Client: The target is redox-active disulfide protein 1 from Ferroglobus placidus: MKFLMNNKSIFTDFDKTDKMLYIPPLEVKMEVRKMVVIKLLTSPTCPYCPRAREVLRKFAQERDDVIVVELSVTTEEGLKEAMKYGISGVPAIIINDRYVLLGVPRIEELRRLVEEAKGVIA

The starting nanobody, numbered sequentially, is: QVQLQESGGGLVQAGGSLRLSCAASGSISSSDFMGWYRQAPGKEREFVAAITYGGTTAYADSVKGRFTISRDNAKNTVYLQMNSLKPEDTAVYYCAVIVFGVNGGLYWGQGTQVTVSS

Backbone model:
């Protein structure tokens, strides 16, 4: 897994690259205003979470405006997110801290909500 | 089914402490989370703290460092130790159980009033 690919490096490996990769200064600063953050809530025993992960991986590969972060509900951060949104089922998908999808998402639904999220100024 | 009974609320001066308790009757799975929410007059109910069966905790930013959640799995009881209380902590505090699963949901108690005077 290479660090320099946009959203593809978030899921797996980011700590081994501090001096091995060319990283243009502008990429380090990232355009956070235009990025949509998708949080995937999972649990260790969730049977449908691998499929949701694959859908989100494929979705993120086709674009450069999405960051996917996976959070287990057994961690402090994942538990906080689940409780904040009253989420009692996994997989759950939180888009830009605004939209919540339960279950394995459809790519068409992801496209629609990401475009809505980009059009809404919080 | 799960029934929740909160206790320990009351009136306290700013800077003081209270300890809330919530006993759950019924079956609590090792995959179920327990926690506390609160609702001030005219506001939406908000998350305060949660704890998993295994002891992982999470806190709202507004209470982190002042509140401590713990649980006694043998008694199906969750506690909220509230220190350094502020008038802004005034609310009805609700015990909650999150049942994860296909038919999961949130179960609420009746709530206990906490009033922090200046």
């Amino acid at each position: 897994m290479k660090f320099l690919m946009n959203n593809k490096s978030i899921f797996t490996d980011f700590d081994k690259t501090d001096k091995m990769l060319y990283i243009p200064p502008l990429e380090v600063k990232m355009e956070v205003r235009k990025m949509v953050v998708i949080k995937l809530l999972t649990s260790p025993t969730c049977p449908y979470c691998p499929r949701a992960r694959e859908v989100l991986r494929k979705f993120a590969q086709e674009r450069d405006d999405v960051i996917v972060v996976e959070l287990s509900v057994t961690t402090e951060e994942g538990l906080k997110e689940a409780m904040k949104y009253g989420i009692s089922g996994v997989p759950a998908i939180i888009i830009n801290d605004r939209y919540v999808l339960l279950g394995v998402p459809r790519i068409e639904e992801l496209r629609r909500l990401v475009e809505e999220a980009k059009g809404v100024i919080a | 089914q799960v029934q929740l009974q909160e206790s320990g609320g009351g009136l306290v001066q700013a800077g003081g402490s209270l300890r809330l308790s919530c006993a759950a009757s019924g079956s609590i799975s090792s995959s179920d989370f327990m926690g506390w929410y609160r609702q001030a007059p005219g506001k939406e109910r908000e998350f305060v703290a949660a704890i998993t069966y295994g002891g992982t905790t999470a806190y709202a930013d507004s209470v982190k460092g002042r509140f401590t959640i713990s649980r006694d799995n043998a008694k199906n009881t969750v506690y909220l130790q509230m220190n350094s209380l502020k008038p802004e902590d005034t609310a009805v505090y609700y015990c909650a159980v999150i049942v994860f699963g296909v038919n999961g949901g949130l179960y609420w108690g009746q709530g206990t009033q906490v009033t922090v005077s200046s």

Consultant: Every structure and binding outcome here is predicted from modelled interfaces rather than measured.

Client: Suppose T56P is introduced into the binder's CDR2. What happens to binding?

Consultant: It is predicted to weaken, so the starting design remains the current lead. T56 rests against target T74 and T75 and hydrogen-bonds to the T74 backbone. Proline cannot donate that bond and may distort the loop, but the variant has no reliable pose to confirm this.

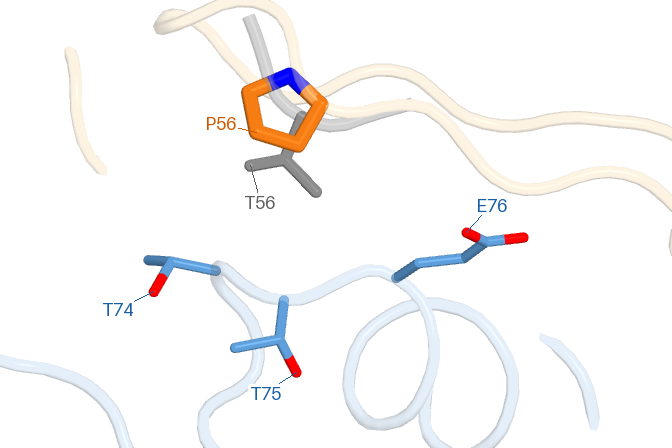
T56P beside target T74, T75 and E76, with the old side chain gray, the new one orange and target residues blue. Throughout, dashed lines are the polar contacts of just the one model drawn; the discussion ignores those that don't recur across predictions.

Client: Is G105A, in CDR3, expected to increase affinity?

Consultant: Yes, an increase is expected, and it joins the current lead. G105 only grazes target S88, whereas A105 hydrogen-bonds to it through the binder's backbone. Alanine's lower flexibility may hold the loop in position.

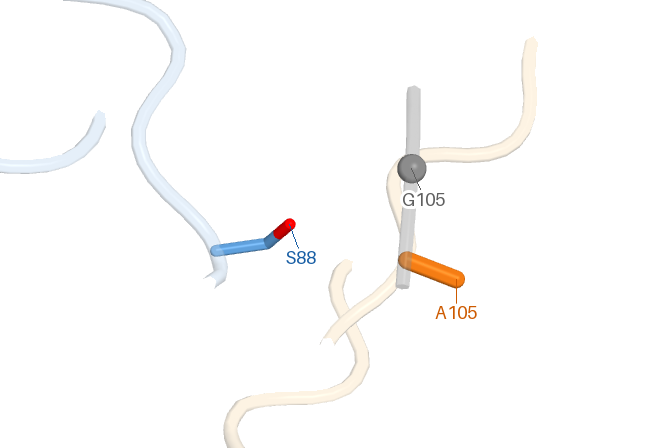
G105A beside target S88.

Client: Assess whether F100L, in CDR3, damages binding.

Consultant: It doesn't; predicted binding is stable, and F100 stays. The phenylalanine contacts target V73, A82 and S88, while leucine contacts S88, G89 and V90. One set of packing interactions seems to compensate for the other.

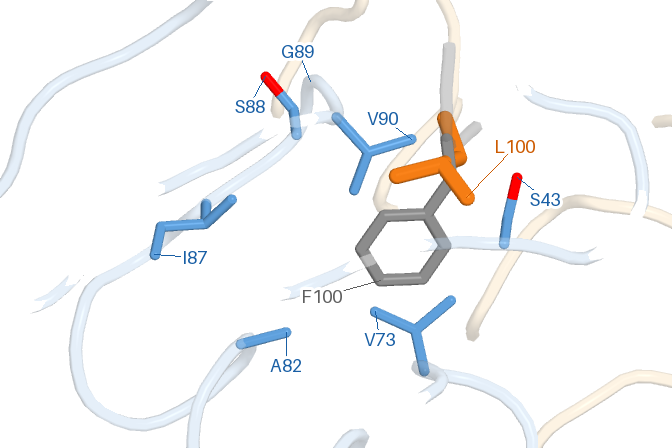
F100L among target residues including V73, A82, S88, G89 and V90.

Client: Is the CDR3 variant G101P a stronger binder than the current lead?

Consultant: No, it is predicted to be weaker, so G101 stays. Glycine forms backbone-to-backbone hydrogen bonds with target loop residues S88 and V90. Proline makes no lasting target contact, plausibly because it lacks an amide hydrogen and restricts the backbone.

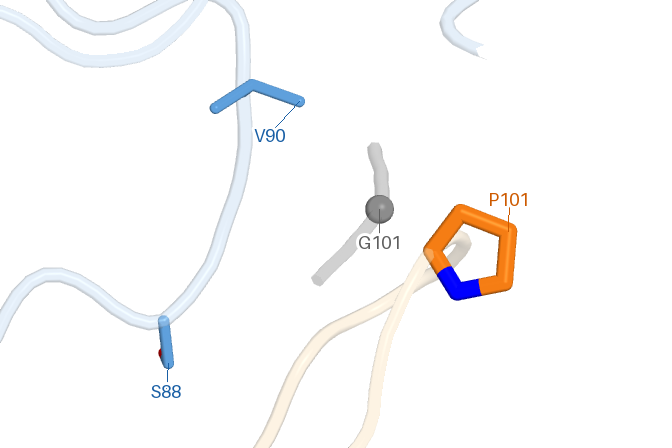
G101P beside target S88 and V90.

Client: If we make V102Y in CDR3, do we lose affinity?

Consultant: No, we are predicted to gain it, and the replacement is kept. Valine touches target P47 and Y48, and tyrosine only Y48. Packing between two aromatic rings may be worth more than the lost contact.

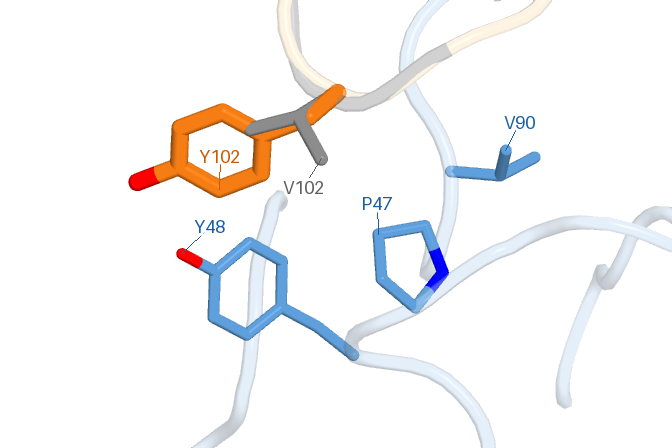
V102Y beside target P47, Y48 and V90.

Client: Is binding preserved, improved, or reduced following G104R in CDR3?

Consultant: Greatly reduced in the prediction, so G104 stays. Glycine brushes target S88 and G89. Arginine lies against G89, but the binder loses its G101 bond to target V90, its A105 bond to S88 and its Y102 contact with Y48. The bulky side chain probably displaces the loop.

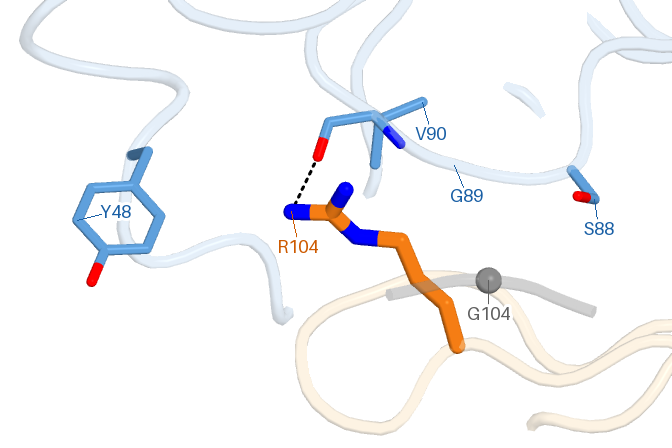
G104R beside target Y48, S88, G89 and V90.

Client: Suppose this round introduces A58V into CDR2. What happens?

Consultant: Predicted binding weakens sharply, and A58 stays. Alanine fits against L79 and K80 on a target helix. Valine also reaches E76, but in the binder's framework, Y37 loses its hydrogen bond and packing with target M83, and F47 loses K80. The extra bulk may push the helix away.

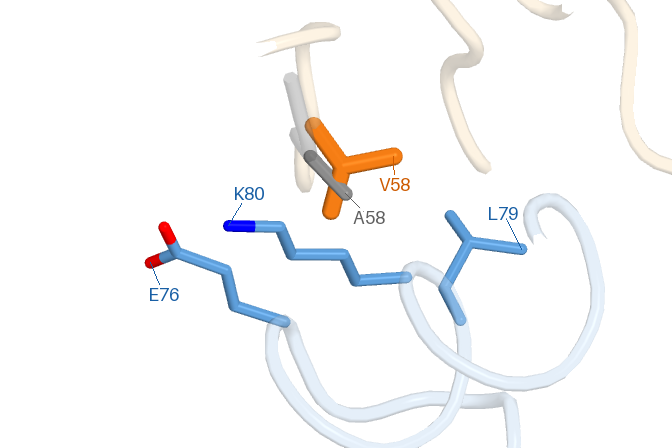
A58V beside target E76, L79 and K80.

Client: Is G104A expected to increase affinity?

Consultant: No; a large decrease is expected, and it is dropped. Glycine sits lightly against target S88 and G89, while the alanine variant cannot be placed reliably. Since both a methyl group and arginine are costly, this position may need glycine's size or backbone freedom.

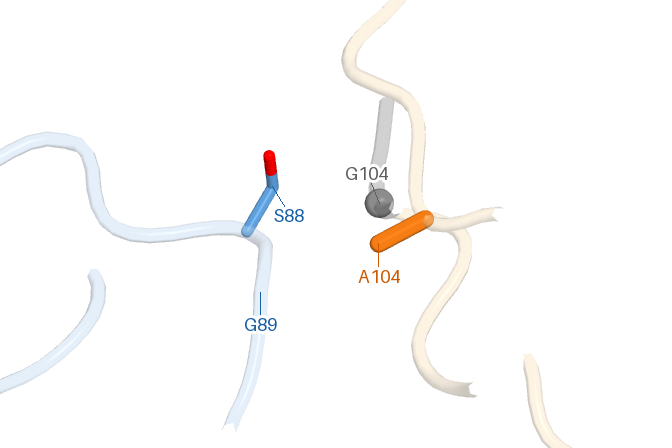
G104A beside target S88 and G89.

Client: Assess whether V99R, in CDR3, damages binding.

Consultant: It doesn't; predicted binding improves, and R99 joins A105 and Y102 in the current lead. Both valine and arginine merely skim target S88, so the contacts don't explain the gain.

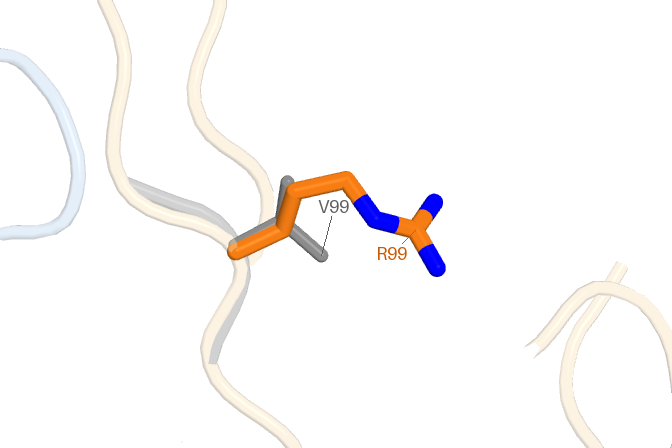
V99R, with no target residue close enough to be drawn.

Client: Is the R99I variant stronger than the current lead?

Consultant: No, it is modelled as weaker, so R99 stays. Contact with target S88 remains marginal and again offers no explanation. Arginine outperforms two beta-branched hydrophobic residues, perhaps through an effect on loop shape or charge.

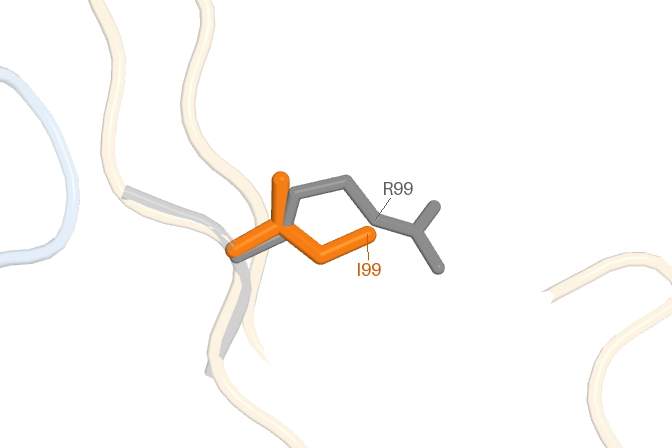
R99I, with no target residue near enough to show.

Client: If we make T56L, do we lose affinity?

Consultant: Yes, predicted affinity falls, and T56 stays. In the current lead, threonine contacts target T75 and E76. Leucine shifts to T74 and T75, and binder F100 loses target M83. Taken with the proline result, this suggests that a small polar residue suits the site.

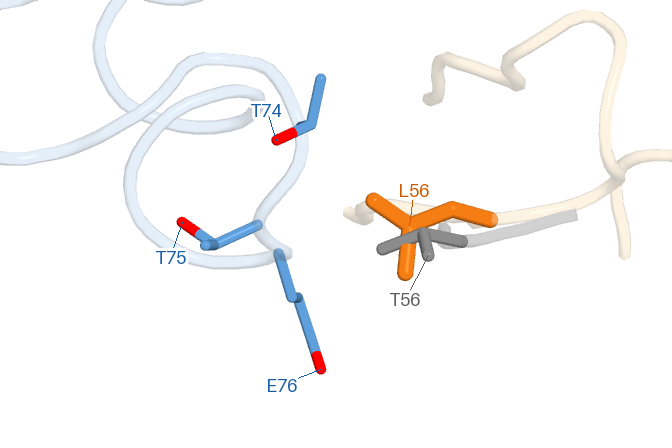
T56L beside target T74, T75 and E76.

Client: Is binding preserved, improved, or reduced following F100W?

Consultant: Predicted binding is much reduced, so F100 stays. Phenylalanine now nestles among target V73, L79, A82, M83 and S88. Tryptophan trades L79 and M83 for G89 and V90. Binder G101 loses its bond to V90, although T56 gains one to the target's T74 backbone. The larger ring seems to fit this hydrophobic patch poorly.

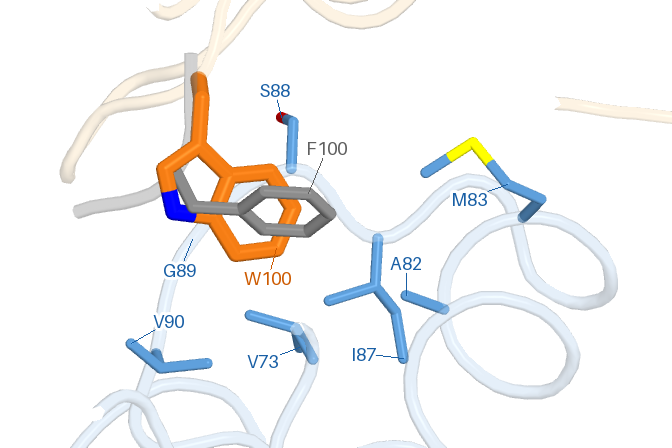
F100W among target residues including V73, A82, M83, S88, G89 and V90.

Client: Suppose F100S is introduced instead. What happens?

Consultant: Binding is expected to weaken greatly, and the current lead stands. No dependable pose emerges, but serine is presumably too small and polar for the patch that phenylalanine covers. That fits the earlier tolerance of leucine.

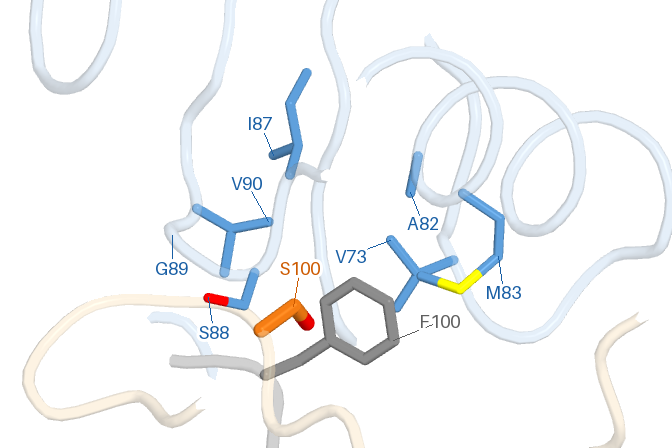
F100S laid onto the earlier design's pose, near target residues including V73, A82, M83 and S88.

Client: Is A58G expected to increase affinity?

Consultant: No; a steep decrease is expected, so A58 stays. Alanine's packing against target L79 and K80 gives way to faint contact with them and E76. Binder F47 loses K80 and F100 loses L79, though F100 gains packing and Y102 a backbone bond with target V90. With valine also unfavorable, a single methyl group appears to fit best.

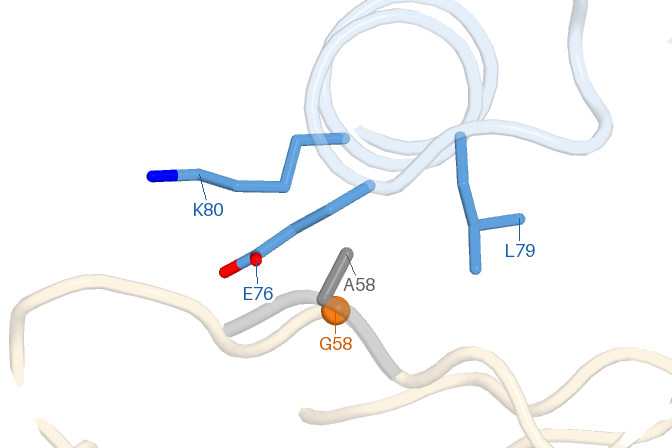
A58G beside target E76, L79 and K80.

Client: Assess whether the reversal A105G damages binding.

Consultant: It does; predicted binding suffers badly, and A105 stays. Its backbone bond to target S88 disappears, as does the one from binder G101. Binder F47 and F100 also lose target K80 and L79, respectively. This supports the idea that alanine steadies the loop.

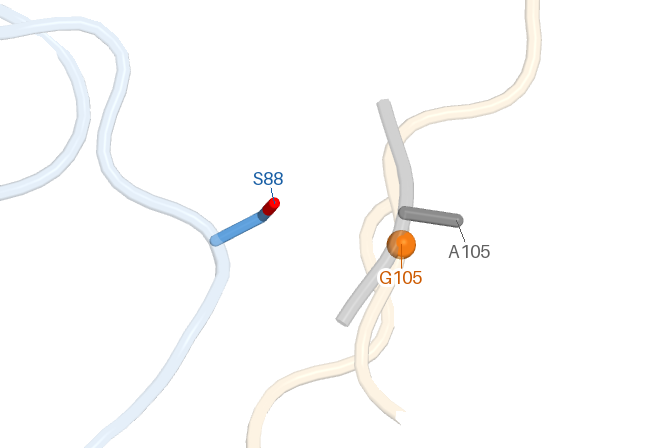
A105G beside target S88.

Client: Is the A105P variant stronger than the current lead?

Consultant: No, it is predicted to be far weaker and is set aside. Proline loses the bond to target S88 and has no stable target contact. Binder G104 picks up a backbone bond to S88, but F100 loses target L79. Rigidity alone seems insufficient, and alanine's amide hydrogen may matter too.

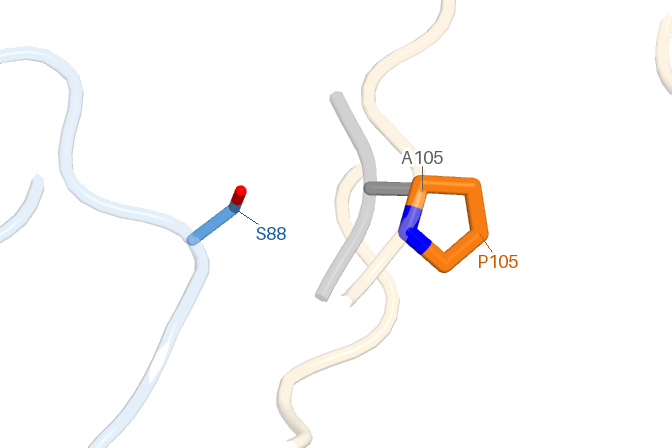
A105P beside target S88.

Client: If we make G104R with R99 now present, do we lose affinity?

Consultant: Yes, predicted affinity again falls sharply, so G104 stays. Arginine presses against target G89, where glycine only brushes S88 and G89. Binder G101 loses its bonds to target S88 and V90, and F100 trades target L79 for I87. Loop displacement is again the likely cause.

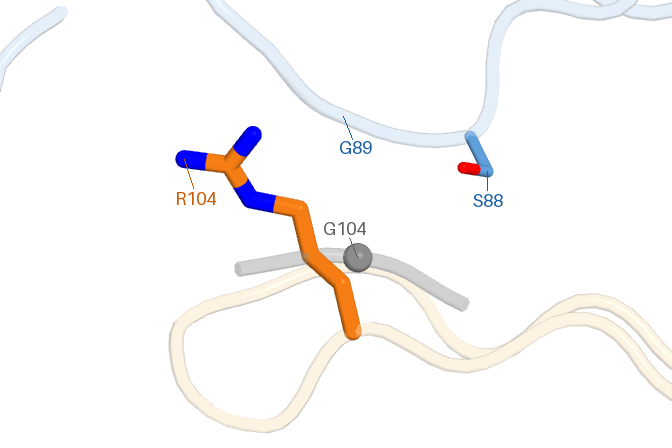
G104R beside target S88 and G89.

Client: Which design comes out best overall?

Consultant: The one carrying V99R, V102Y and A105 from the G105A replacement. It is predicted to bind far better than the start, with moderate confidence in its modelled interface: QVQLQESGGGLVQAGGSLRLSCAASGSISSSDFMGWYRQAPGKEREFVAAITYGGTTAYADSVKGRFTISRDNAKNTVYLQMNSLKPEDTAVYYCAVIRFGYNGALYWGQGTQVTVSS

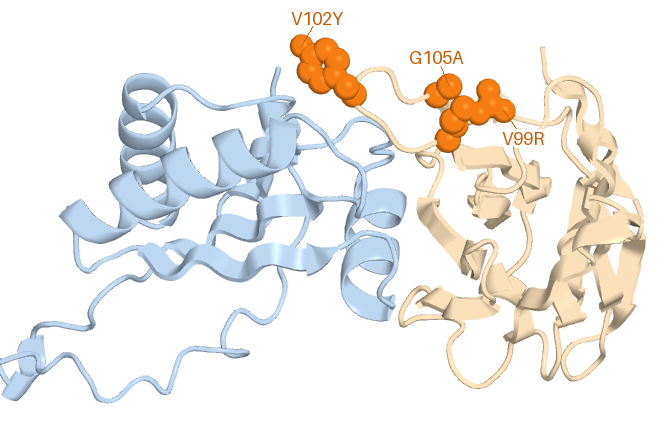
The final complex, with the target pale blue, the binder pale orange and the side chains changed by V99R, V102Y and G105A as orange spheres.

Client: What does this target want from a binder?

Consultant: The predictions favor hydrophobic cover over target V73, L79, A82 and M83, supplied by binder F33, Y37, F47, A50, A58, I98 and F100. Position 58 does best with alanine. Position 100 favors phenylalanine, with leucine comparable in the earlier design where it appears. Binder D61 and K64 form salt bridges with target K80 and E76, although no round tests them.

Along the target's S88 to V90 loop, the predictions favor backbone hydrogen bonds from binder G101 and A105, with glycine kept at 104. They also prefer tyrosine at 102 against target Y48, threonine at 56 and, for unclear reasons, arginine at 99. They argue against proline at 56, 101 or 105, leucine at 56, glycine at 58 or 105, extra bulk at 58 or 104, and tryptophan or serine at 100.